# Side-chain replacements in a minibinder against a DUF1320 protein

The target was a DUF1320 domain-containing protein.

Target sequence: MAEGLFITRKDLVKFTSVNGSVDSDKFLQYIKISQDIHIRNYLGTDLFNKIQDDIEAGTLAGDYLTLVTDYIKPMVIHWAMVEYLPFAAYTIANKGVFKHGSENASNVDKEEVDFLIEKERNIAQYYTDRFIDYMSFNASGKYPEYFSNSNDDVYPDKNANFEGWVL

Starting binder sequence: QSELEEHLEAEEALLRVFERVYREFKEKYGGDGDDDDEEDIEEVLEIVEFLRAQVEEKKEEIEAMQ

Computed backbone of the complex, before any changes:
């Protein structure tokens, strides 16, 4: 269940606690998407794999525990929100439109929801920038895997853009 | 401090929107015998519960900084 995930079982219970009717497997899928798409890009493959291995082995400690707890968990959670909410909101808005086909105007305004979801993206970026700032001062002394990559699949993205790529 | 409070307000606004949707869908479509409507109600509840957890986490984060 928690294999390879950067959030704890306590975090999962907090986010899936309901009146017994909510299926936590859907949210877990978005956590995995957040890690594989967003977090891997910012950590790079070697550091990502190092942390996953430590979590699976139960040996996450010290500076790596600090990195996960204080910097990576908020990133994982907020990028998962960014990936999940637009899908859910769009589905609800479409159903409301079909049921709304008469005079009822109580349904959710899609533009209002889209605006609020963009605010969530700004929050995810805030925690990402906080991680990048922390790494700029701490990575060379604490996280050598951040600077190494045994495959060329993913390097850490210290900037949002690769601006040297012109066609 | 101020930035986290703005983030909290944004997530609270989103929570209020989905709580309104939940109440309206449940009131109008709850128990109507349509399985699609019950699925929509449950999905909105999932979103509400997720946002409630995020709001509480951000409140705790703000308190920890004081």
């Amino acid at each position: 269940m928690a294999e390879g995930l950067f959030i704890t079982r306590k975090d999962l219970v907090k986010f899936t606690s309901v009146n017994g009717s909510v299926d936590s497997d859907k949210f877990l899928q978005y956590i995995k998407i957040s890690q594989d798409i967003h977090i891997r890009n910012y950590l790079g493959t070697d550091l990502f794999n190092k942390i996953q291995d430590d979590i699976e082995a139960g040996t996450l400690a010290g500076d790596y525990l600090t990195l996960v707890t204080d910097y990576i968990k908020p990133m994982v959670i907020h990028w998962a929100m960014v990936e999940y909410l637009p899908f859910a909101a769009y589905t609800i808005a479409n159903k409301g439109v079909f049921k709304h086909g008469s005079e009822n105007a109580s349904n959710v305004d899609k533009e209002e929801v889209d605006f609020l979801i963009e605010k969530e993206r700004n929050i995810a970026q805030y925690y990402t920038d906080r991680f990048i700032d922390y790494m700029s001062f701490n990575a060379s002394g604490k996280y050598p895997e951040y600077f190494s990559n045994s495959n060329d699949d993913v390097y850490p993205d210290k900037n949002a853009n690769f601006e040297g790529w012109v066609l | 401090q101020s930035e986290l409070e703005e983030h909290l307000e944004a997530e609270e606004a989103l929570l209020r929107v989905f709580e309104r949707v939940y109440r309206e869908f449940k009131e109008k479509y709850g128990g109507d015998g349509d399985d699609d409507d019950e699925e929509d109600i449950e999905e909105v509840l999932e979103i509400v519960e997720f946002l409630r957890a995020q709001v509480e986490e951000k409140k705790e984060e703000i308190e920890a900084m004081q």

Every structure and outcome here reflects a computed prediction of the interface rather than a laboratory measurement.

## 1. Candidate E11A

Glu11, in the binder's first helix, hydrogen-bonded to the target's His78 and lay against Ile123 and the like-charged Glu120. With E11A, predicted binding decreased, and the starting design remained the current lead.

The candidate had no reliable bound arrangement to inspect. Alanine removed a possible repulsion, but losing the long side chain's packing and polar tip probably cost more.

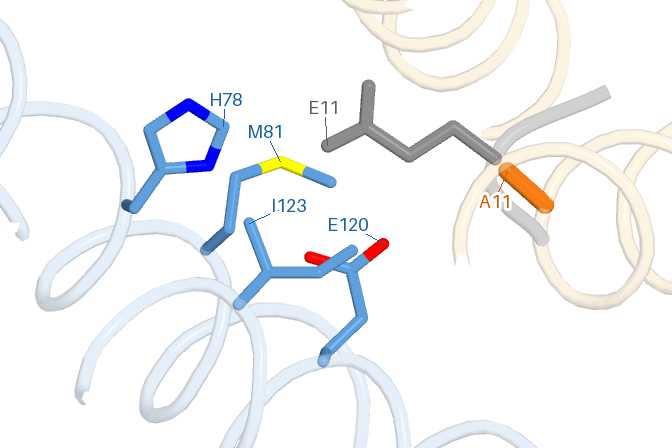
E11A near His78, Glu120 and Ile123, with the old side chain gray, the new one orange and target residues blue. Each close-up shows one of several predicted models, with close polar atoms joined by dashes; a bond that most other predictions lack is treated as absent in the text.

## 2. Candidate E46F

Glu46, in the binder's second helix, rested against the target's Val22. E46F made the binder stickier toward the target in the prediction, and it became the current lead.

Phe46 settled against the target's Thr16, Phe27 and Tyr84. This largely aromatic patch probably suited a nonpolar ring better than a carboxylate, which is costly to remove from water.

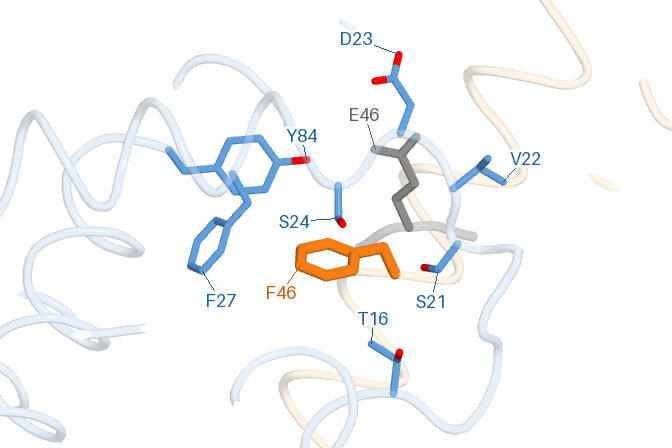
E46F with the target's Thr16, Val22, Phe27 and Tyr84.

## 3. Candidate H7T

His7, in the binder's first helix, spanned the target's Asn122, Ile123 and Tyr126. The H7T candidate was predicted to associate less readily than the current lead and was dropped.

Thr7 reached only Tyr126, and contacts farther along the helix, with the target's Val97, Val108 and Leu116, disappeared. A short, branched side chain apparently could not cover the same surface as the ring.

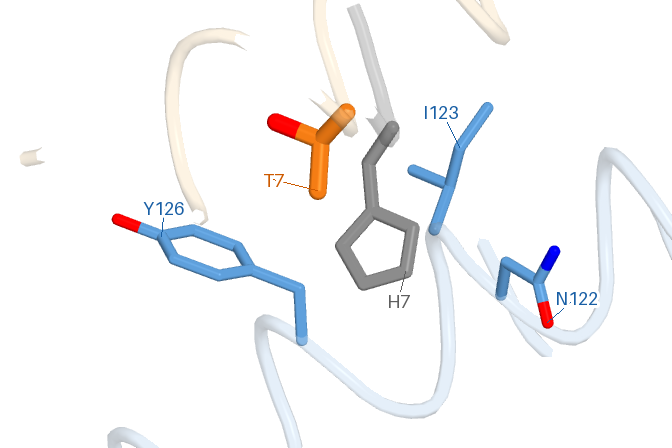
H7T with the target's Asn122, Ile123 and Tyr126.

## 4. Candidate E24N

The binder's Glu24, in the first helix, only grazed the target's Val97 and Ser106. With E24N, modelled binding was on par with the current lead, which was retained.

Asn24 merely brushed the target's Asn107. Some contacts elsewhere dropped out without evident cost, and this peripheral position seemed to contribute little with either residue.

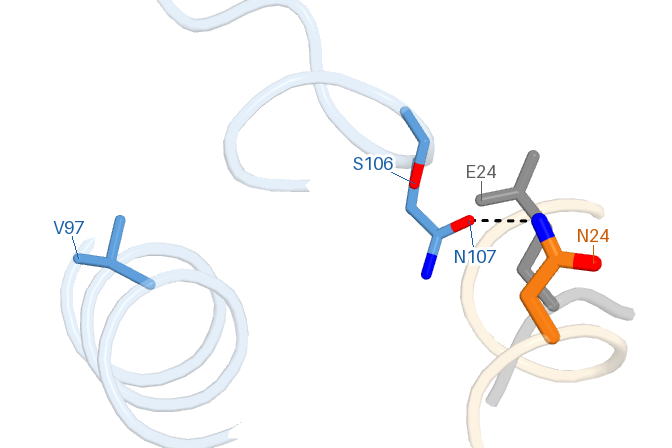
E24N with the target's Val97, Ser106 and Asn107.

## 5. Candidate R20E

Arg20, in the binder's first helix, made glancing contact with the target's Asn107 and Val108. R20E was predicted to be neutral for binding and was not kept.

Glu20 stayed loosely near Asn107. Arg20 had formed a salt bridge with the target's Glu112 in the starting design, but the current lead already lacked it, which may explain why reversing the charge mattered so little.

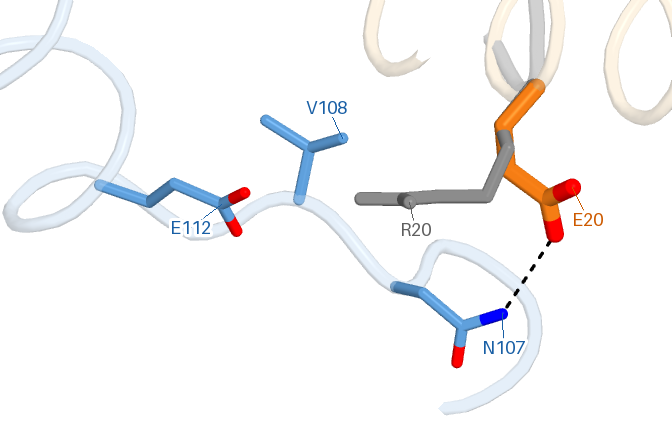
R20E with the target's Asn107, Val108 and Glu112.

## 6. Candidate E3I with I47V

The binder's Glu3 leaned on the target's Tyr126, while Ile47, in the second helix, lay against Tyr84 and Leu85. Together, E3I and I47V left predicted binding essentially unaffected, and neither was adopted.

Ile3 and Val47 kept the same partners as their predecessors. Both sites seemed tolerant, although a paired change could have hidden opposing effects.

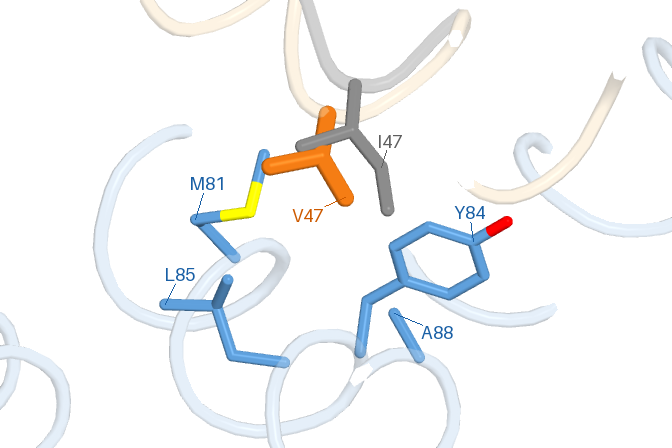
I47V with the target's Tyr84, Leu85 and Ala88.

## 7. Candidate E49G with E61L

In the binder's second helix, Glu49 touched the target's Thr16, and Glu61 formed a hydrogen bond with Tyr127 and a salt bridge with Arg130. Computed binding decreased with E49G and E61L, so the current lead stood.

Gly49 only skimmed the target's Thr16, Ser17 and Val18, and Leu61 found no stable partner. Leucine could not reproduce glutamate's polar bonds, and glycine tends to destabilize helices, so either replacement might have been responsible.

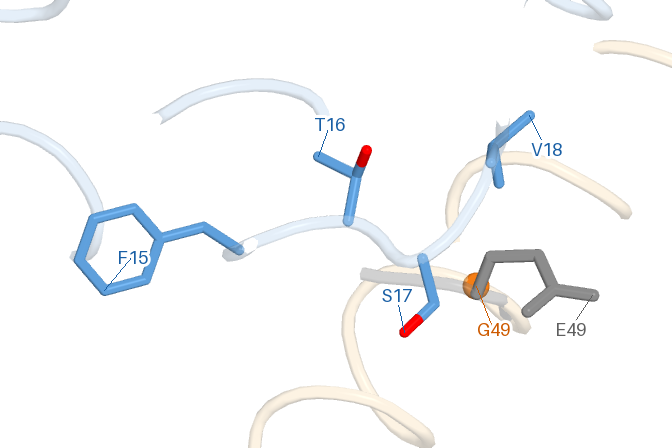
E49G with the target's Thr16, Ser17 and Val18.

## 8. Candidate I47V

I47V on its own shortened the binder side chain lying against the target's Tyr84 and Leu85. The candidate was predicted to be about as sticky as the current lead and was set aside.

Val47 preserved both contacts, suggesting that isoleucine's extra carbon added little here.

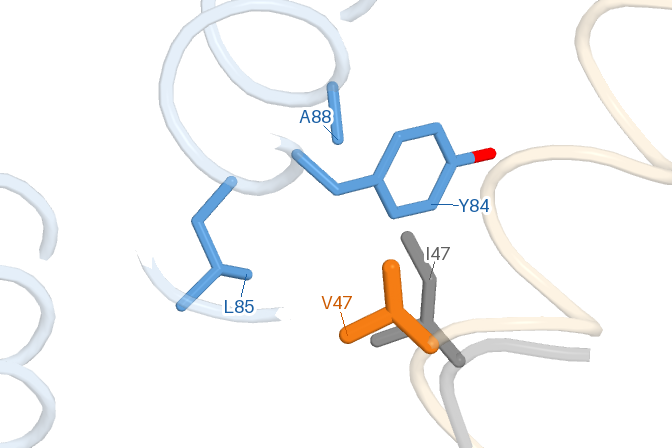
I47V beside the target's Tyr84, Leu85 and Ala88.

## 9. Candidate D37W

Asp37, near the start of the binder's second helix, formed a salt bridge with the target's Lys95. The D37W candidate was expected to associate less readily than the current lead and was discarded.

Trp37 lay along Lys95 and Lys99, and the binder's Asp34 gained a salt bridge with Lys99. These additions apparently did not repay the loss of the negative charge facing Lys95.

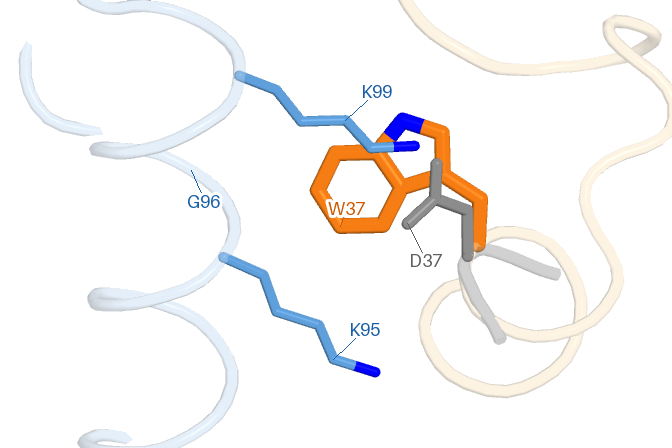
D37W with the target's Lys95, Gly96 and Lys99.

## 10. Candidate I47T

I47T placed a small polar residue where the binder's Ile47 met the target's Tyr84 and Leu85. Predicted binding was stronger than that of the current lead, and the replacement was carried forward alongside E46F.

Thr47 gave up Leu85 but stayed against Tyr84 and hydrogen-bonded to it. Because the similarly sized valine had made little difference, the hydroxyl was the likely source of the gain. Elsewhere, the binder's Phe18 reached the target's Ala88, and its Lys28 hydrogen-bonded to the target's His100.

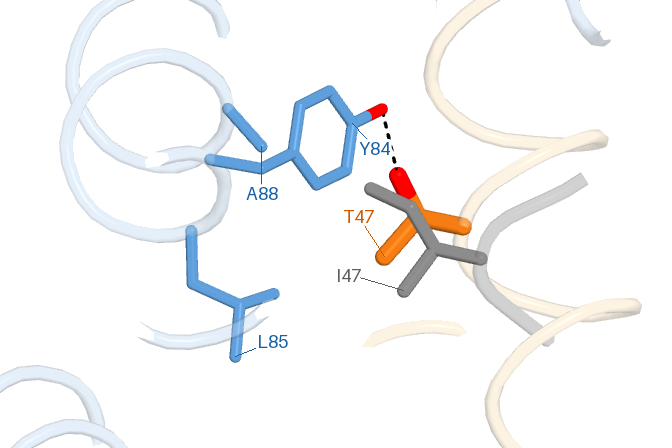
I47T with the target's Tyr84, Leu85 and Ala88.

## 11. Candidate F50M

Phe50, midway along the binder's second helix, sat among the target's Phe15, Phe27, Ile77 and Met81. F50M helped binding in the prediction and joined the current lead.

Met50 kept Phe27 and Met81, left Phe15 and Ile77, and reached Tyr84. A flexible, still hydrophobic chain may have fitted better than a rigid ring beside the binder's Phe46, although the contacts alone did not establish this.

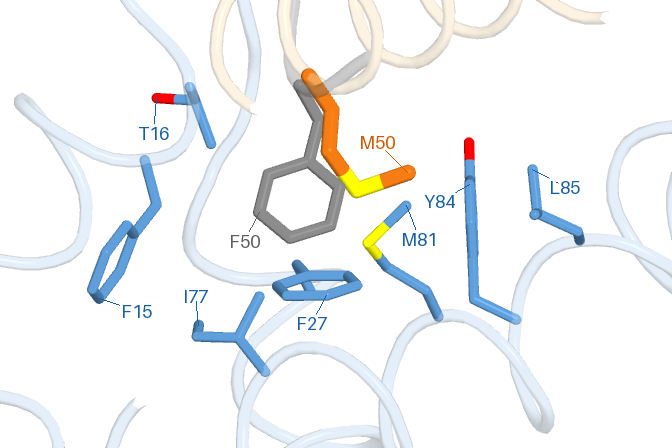
F50M with the target's Phe15, Phe27, Ile77, Met81 and Tyr84.

## 12. Candidate H7T

H7T was tried on the updated lead, where the binder's His7 still touched the target's Asn122, Ile123 and Tyr126. The result was much poorer predicted binding, and histidine stayed.

Thr7 retained Ile123 and Tyr126, losing only Asn122. That small difference did not explain so large a drop, but both backgrounds favored histidine over threonine.

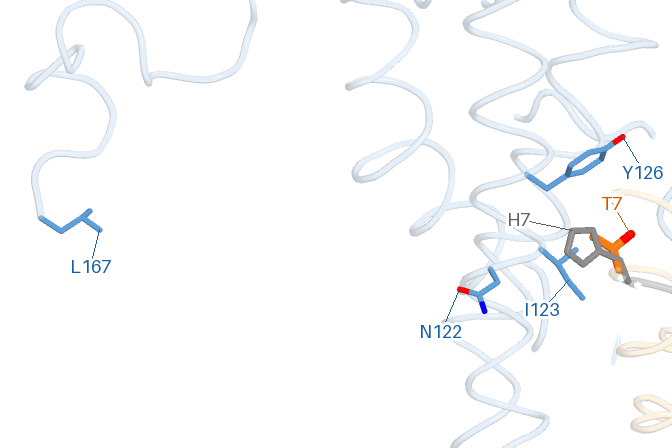
H7T beside the target's Asn122, Ile123 and Tyr126.

## 13. Candidate R20L with D37Y

The binder's Arg20 had no persistent partner by this stage, whereas Asp37 formed salt bridges with the target's Lys95 and Lys99. Modelled binding decreased with R20L and D37Y, and neither was kept.

Leu20 just grazed the target's Val108, and Tyr37 scarcely met Lys95. The lost salt bridges were the likelier cause, given the result with tryptophan, but the two replacements were not separated.

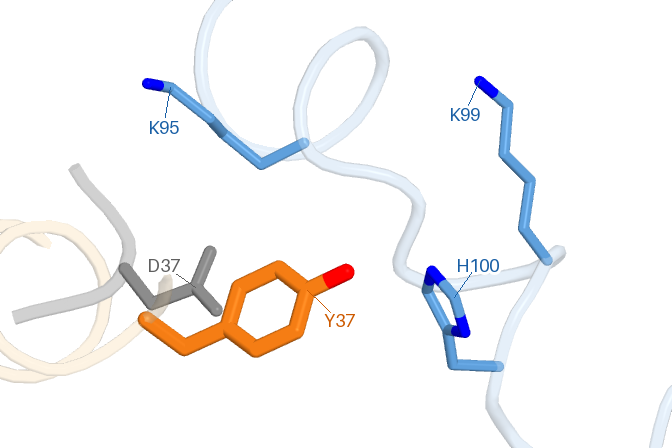
D37Y with the target's Lys95, Lys99 and His100.

## 14. Candidate E3Y with M50K

The binder's Glu3 touched the target's Tyr126, and Met50 nestled among Phe27, Met81 and Tyr84. E3Y and M50K together made the binder far less sticky in the prediction, leaving the current lead in place.

No dependable binding geometry emerged. Burying lysine's charge among hydrophobic residues was a plausible cause, though a contribution from Tyr3 could not be excluded.

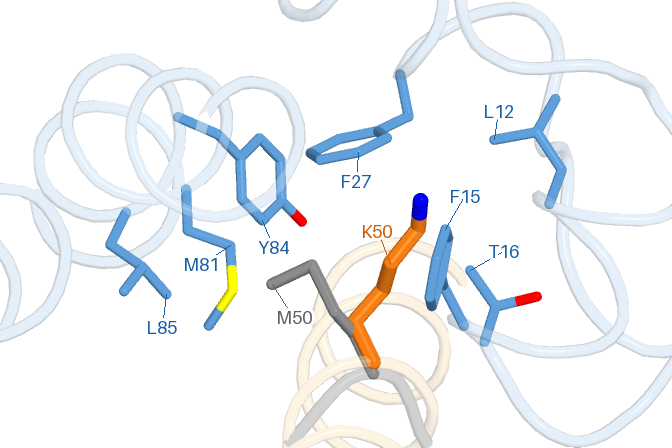
M50K near the target's Phe27, Met81 and Tyr84, with the candidate laid onto the earlier design's pose.

## 15. Candidate E3Q

E3Q removed the charge from the binder's Glu3, which rested on the target's Tyr126. The candidate was predicted to associate about as readily as the current lead and was not adopted.

Gln3 made the same contact, which therefore seemed not to depend on charge.

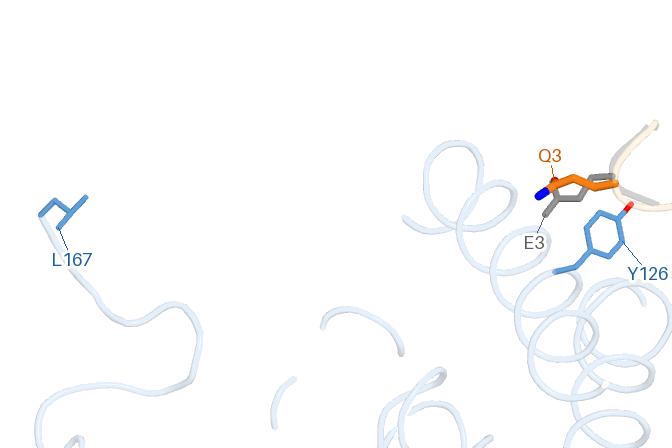
E3Q with the target's Tyr126 and Leu167.

## 16. Candidate E6L with D36W

The binder's Glu6, in the first helix, had no lasting target contact, and Asp36, in the second, lightly touched the target's Lys95. With E6L and D36W, computed binding was far weaker than that of the current lead, and both were dropped.

The binder docked differently, with Leu6 against the target's Tyr126 and Trp36 brushing His100. Added hydrophobic surface may have encouraged the shift, but neither replacement could be singled out.

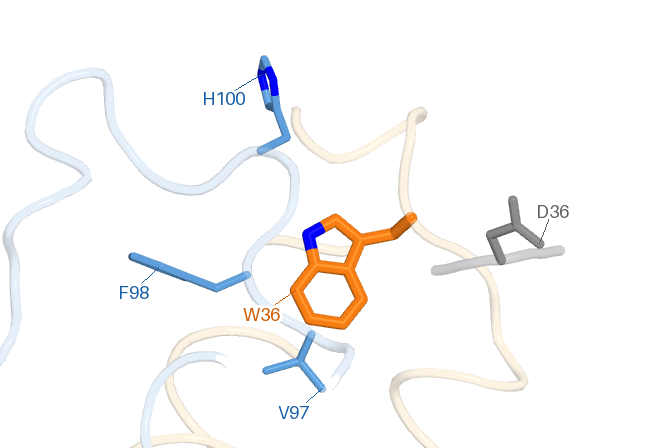
D36W near the target's Val97, Phe98 and His100, with the old binder laid onto the new pose.

## 17. Candidate E11Q with E43I

The binder's Glu11 lay against the target's Ile123, close to the like-charged Glu120. Its Glu43, in the second helix, only skirted Lys26, Tyr84, Ala88 and Thr91. E11Q and E43I together were predicted to help binding, and both entered the current lead.

Gln11 kept the Ile123 contact that alanine would probably be too short to make, while shedding the negative charge. Ile43 fitted against the target's Phe87, Ala88 and Thr91, and its backbone hydrogen-bonded to Tyr84. Reduced repulsion and fuller nonpolar packing were both plausible benefits, but their shares remained unknown.

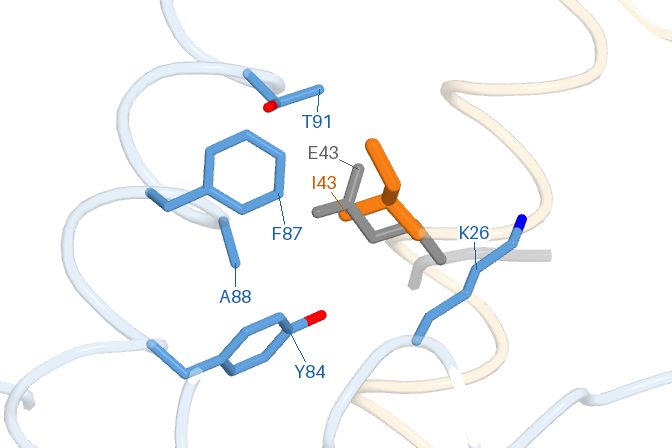
E43I with the target's Tyr84, Phe87, Ala88 and Thr91.

## 18. Candidate D37F

D37F put an aromatic ring in place of the binder's Asp37, which was salt-bridged to the target's Lys95. The outcome was much poorer predicted binding, so aspartate stayed.

Phe37 touched Lys95 but could not pair with its charge. The binder's Tyr29 also lost contact with Lys95, as did its Glu3 with the target's Tyr126. As with tryptophan and tyrosine, a ring seemed a poor substitute for the carboxylate.

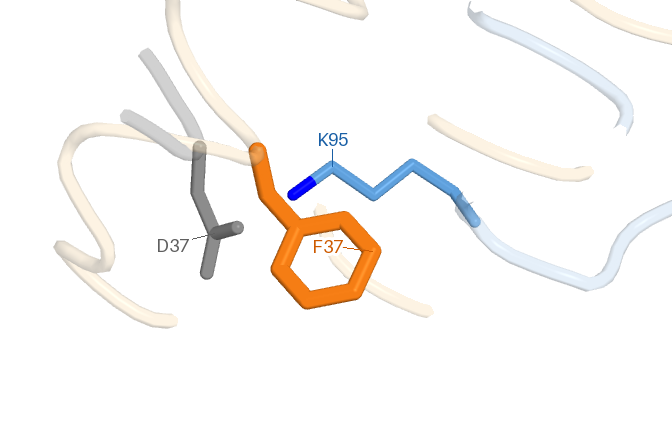
D37F with the target's Lys95.

## The resulting design and the target's preferences

The best design carried E11Q, E43I, E46F, I47T and F50M. It had a confidently modelled interface and was predicted to bind far better than the starting design.

Final binder sequence: QSELEEHLEAQEALLRVFERVYREFKEKYGGDGDDDDEEDIEIVLFTVEMLRAQVEEKKEEIEAMQ

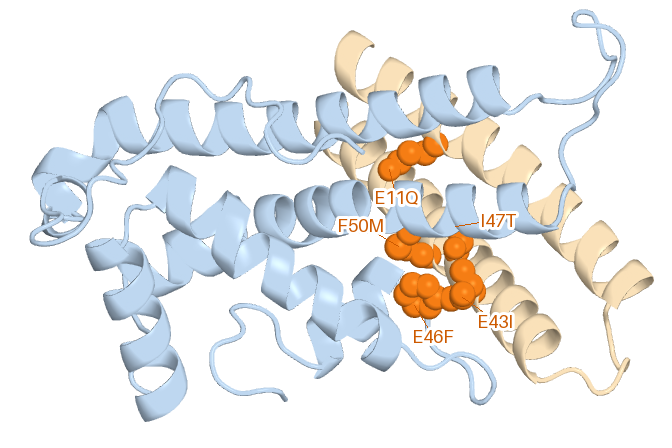
The whole final complex, with the target pale blue, the binder pale orange and side chains that differ from the start as orange spheres.

The predictions favored a mostly nonpolar face on the binder's second helix, centred on the target's Tyr84. That meant phenylalanine at 46 and methionine at 50, both also meeting the target's Phe27, and threonine at 47 to supply a hydrogen bond. Isoleucine at 43, against the target's Phe87 and Ala88, was favored together with a long, neutral glutamine at 11, against Ile123.

The predictions also favored keeping the binder's His7 against the target's Ile123 and Tyr126, and its Asp37 opposite Lys95. The binder's Glu61, hydrogen-bonded to the target's Tyr127, seemed worth retaining on less direct evidence. Binder positions 3, 20 and 24 tolerated some changes without benefit.

The clearest things to avoid were alanine at 11, threonine at 7 and aromatic rings at 37. Lysine at 50, glycine at 49, leucine at 61 and bulky hydrophobic residues at 6 and 36 were also suspect, although each had been tried only alongside another replacement.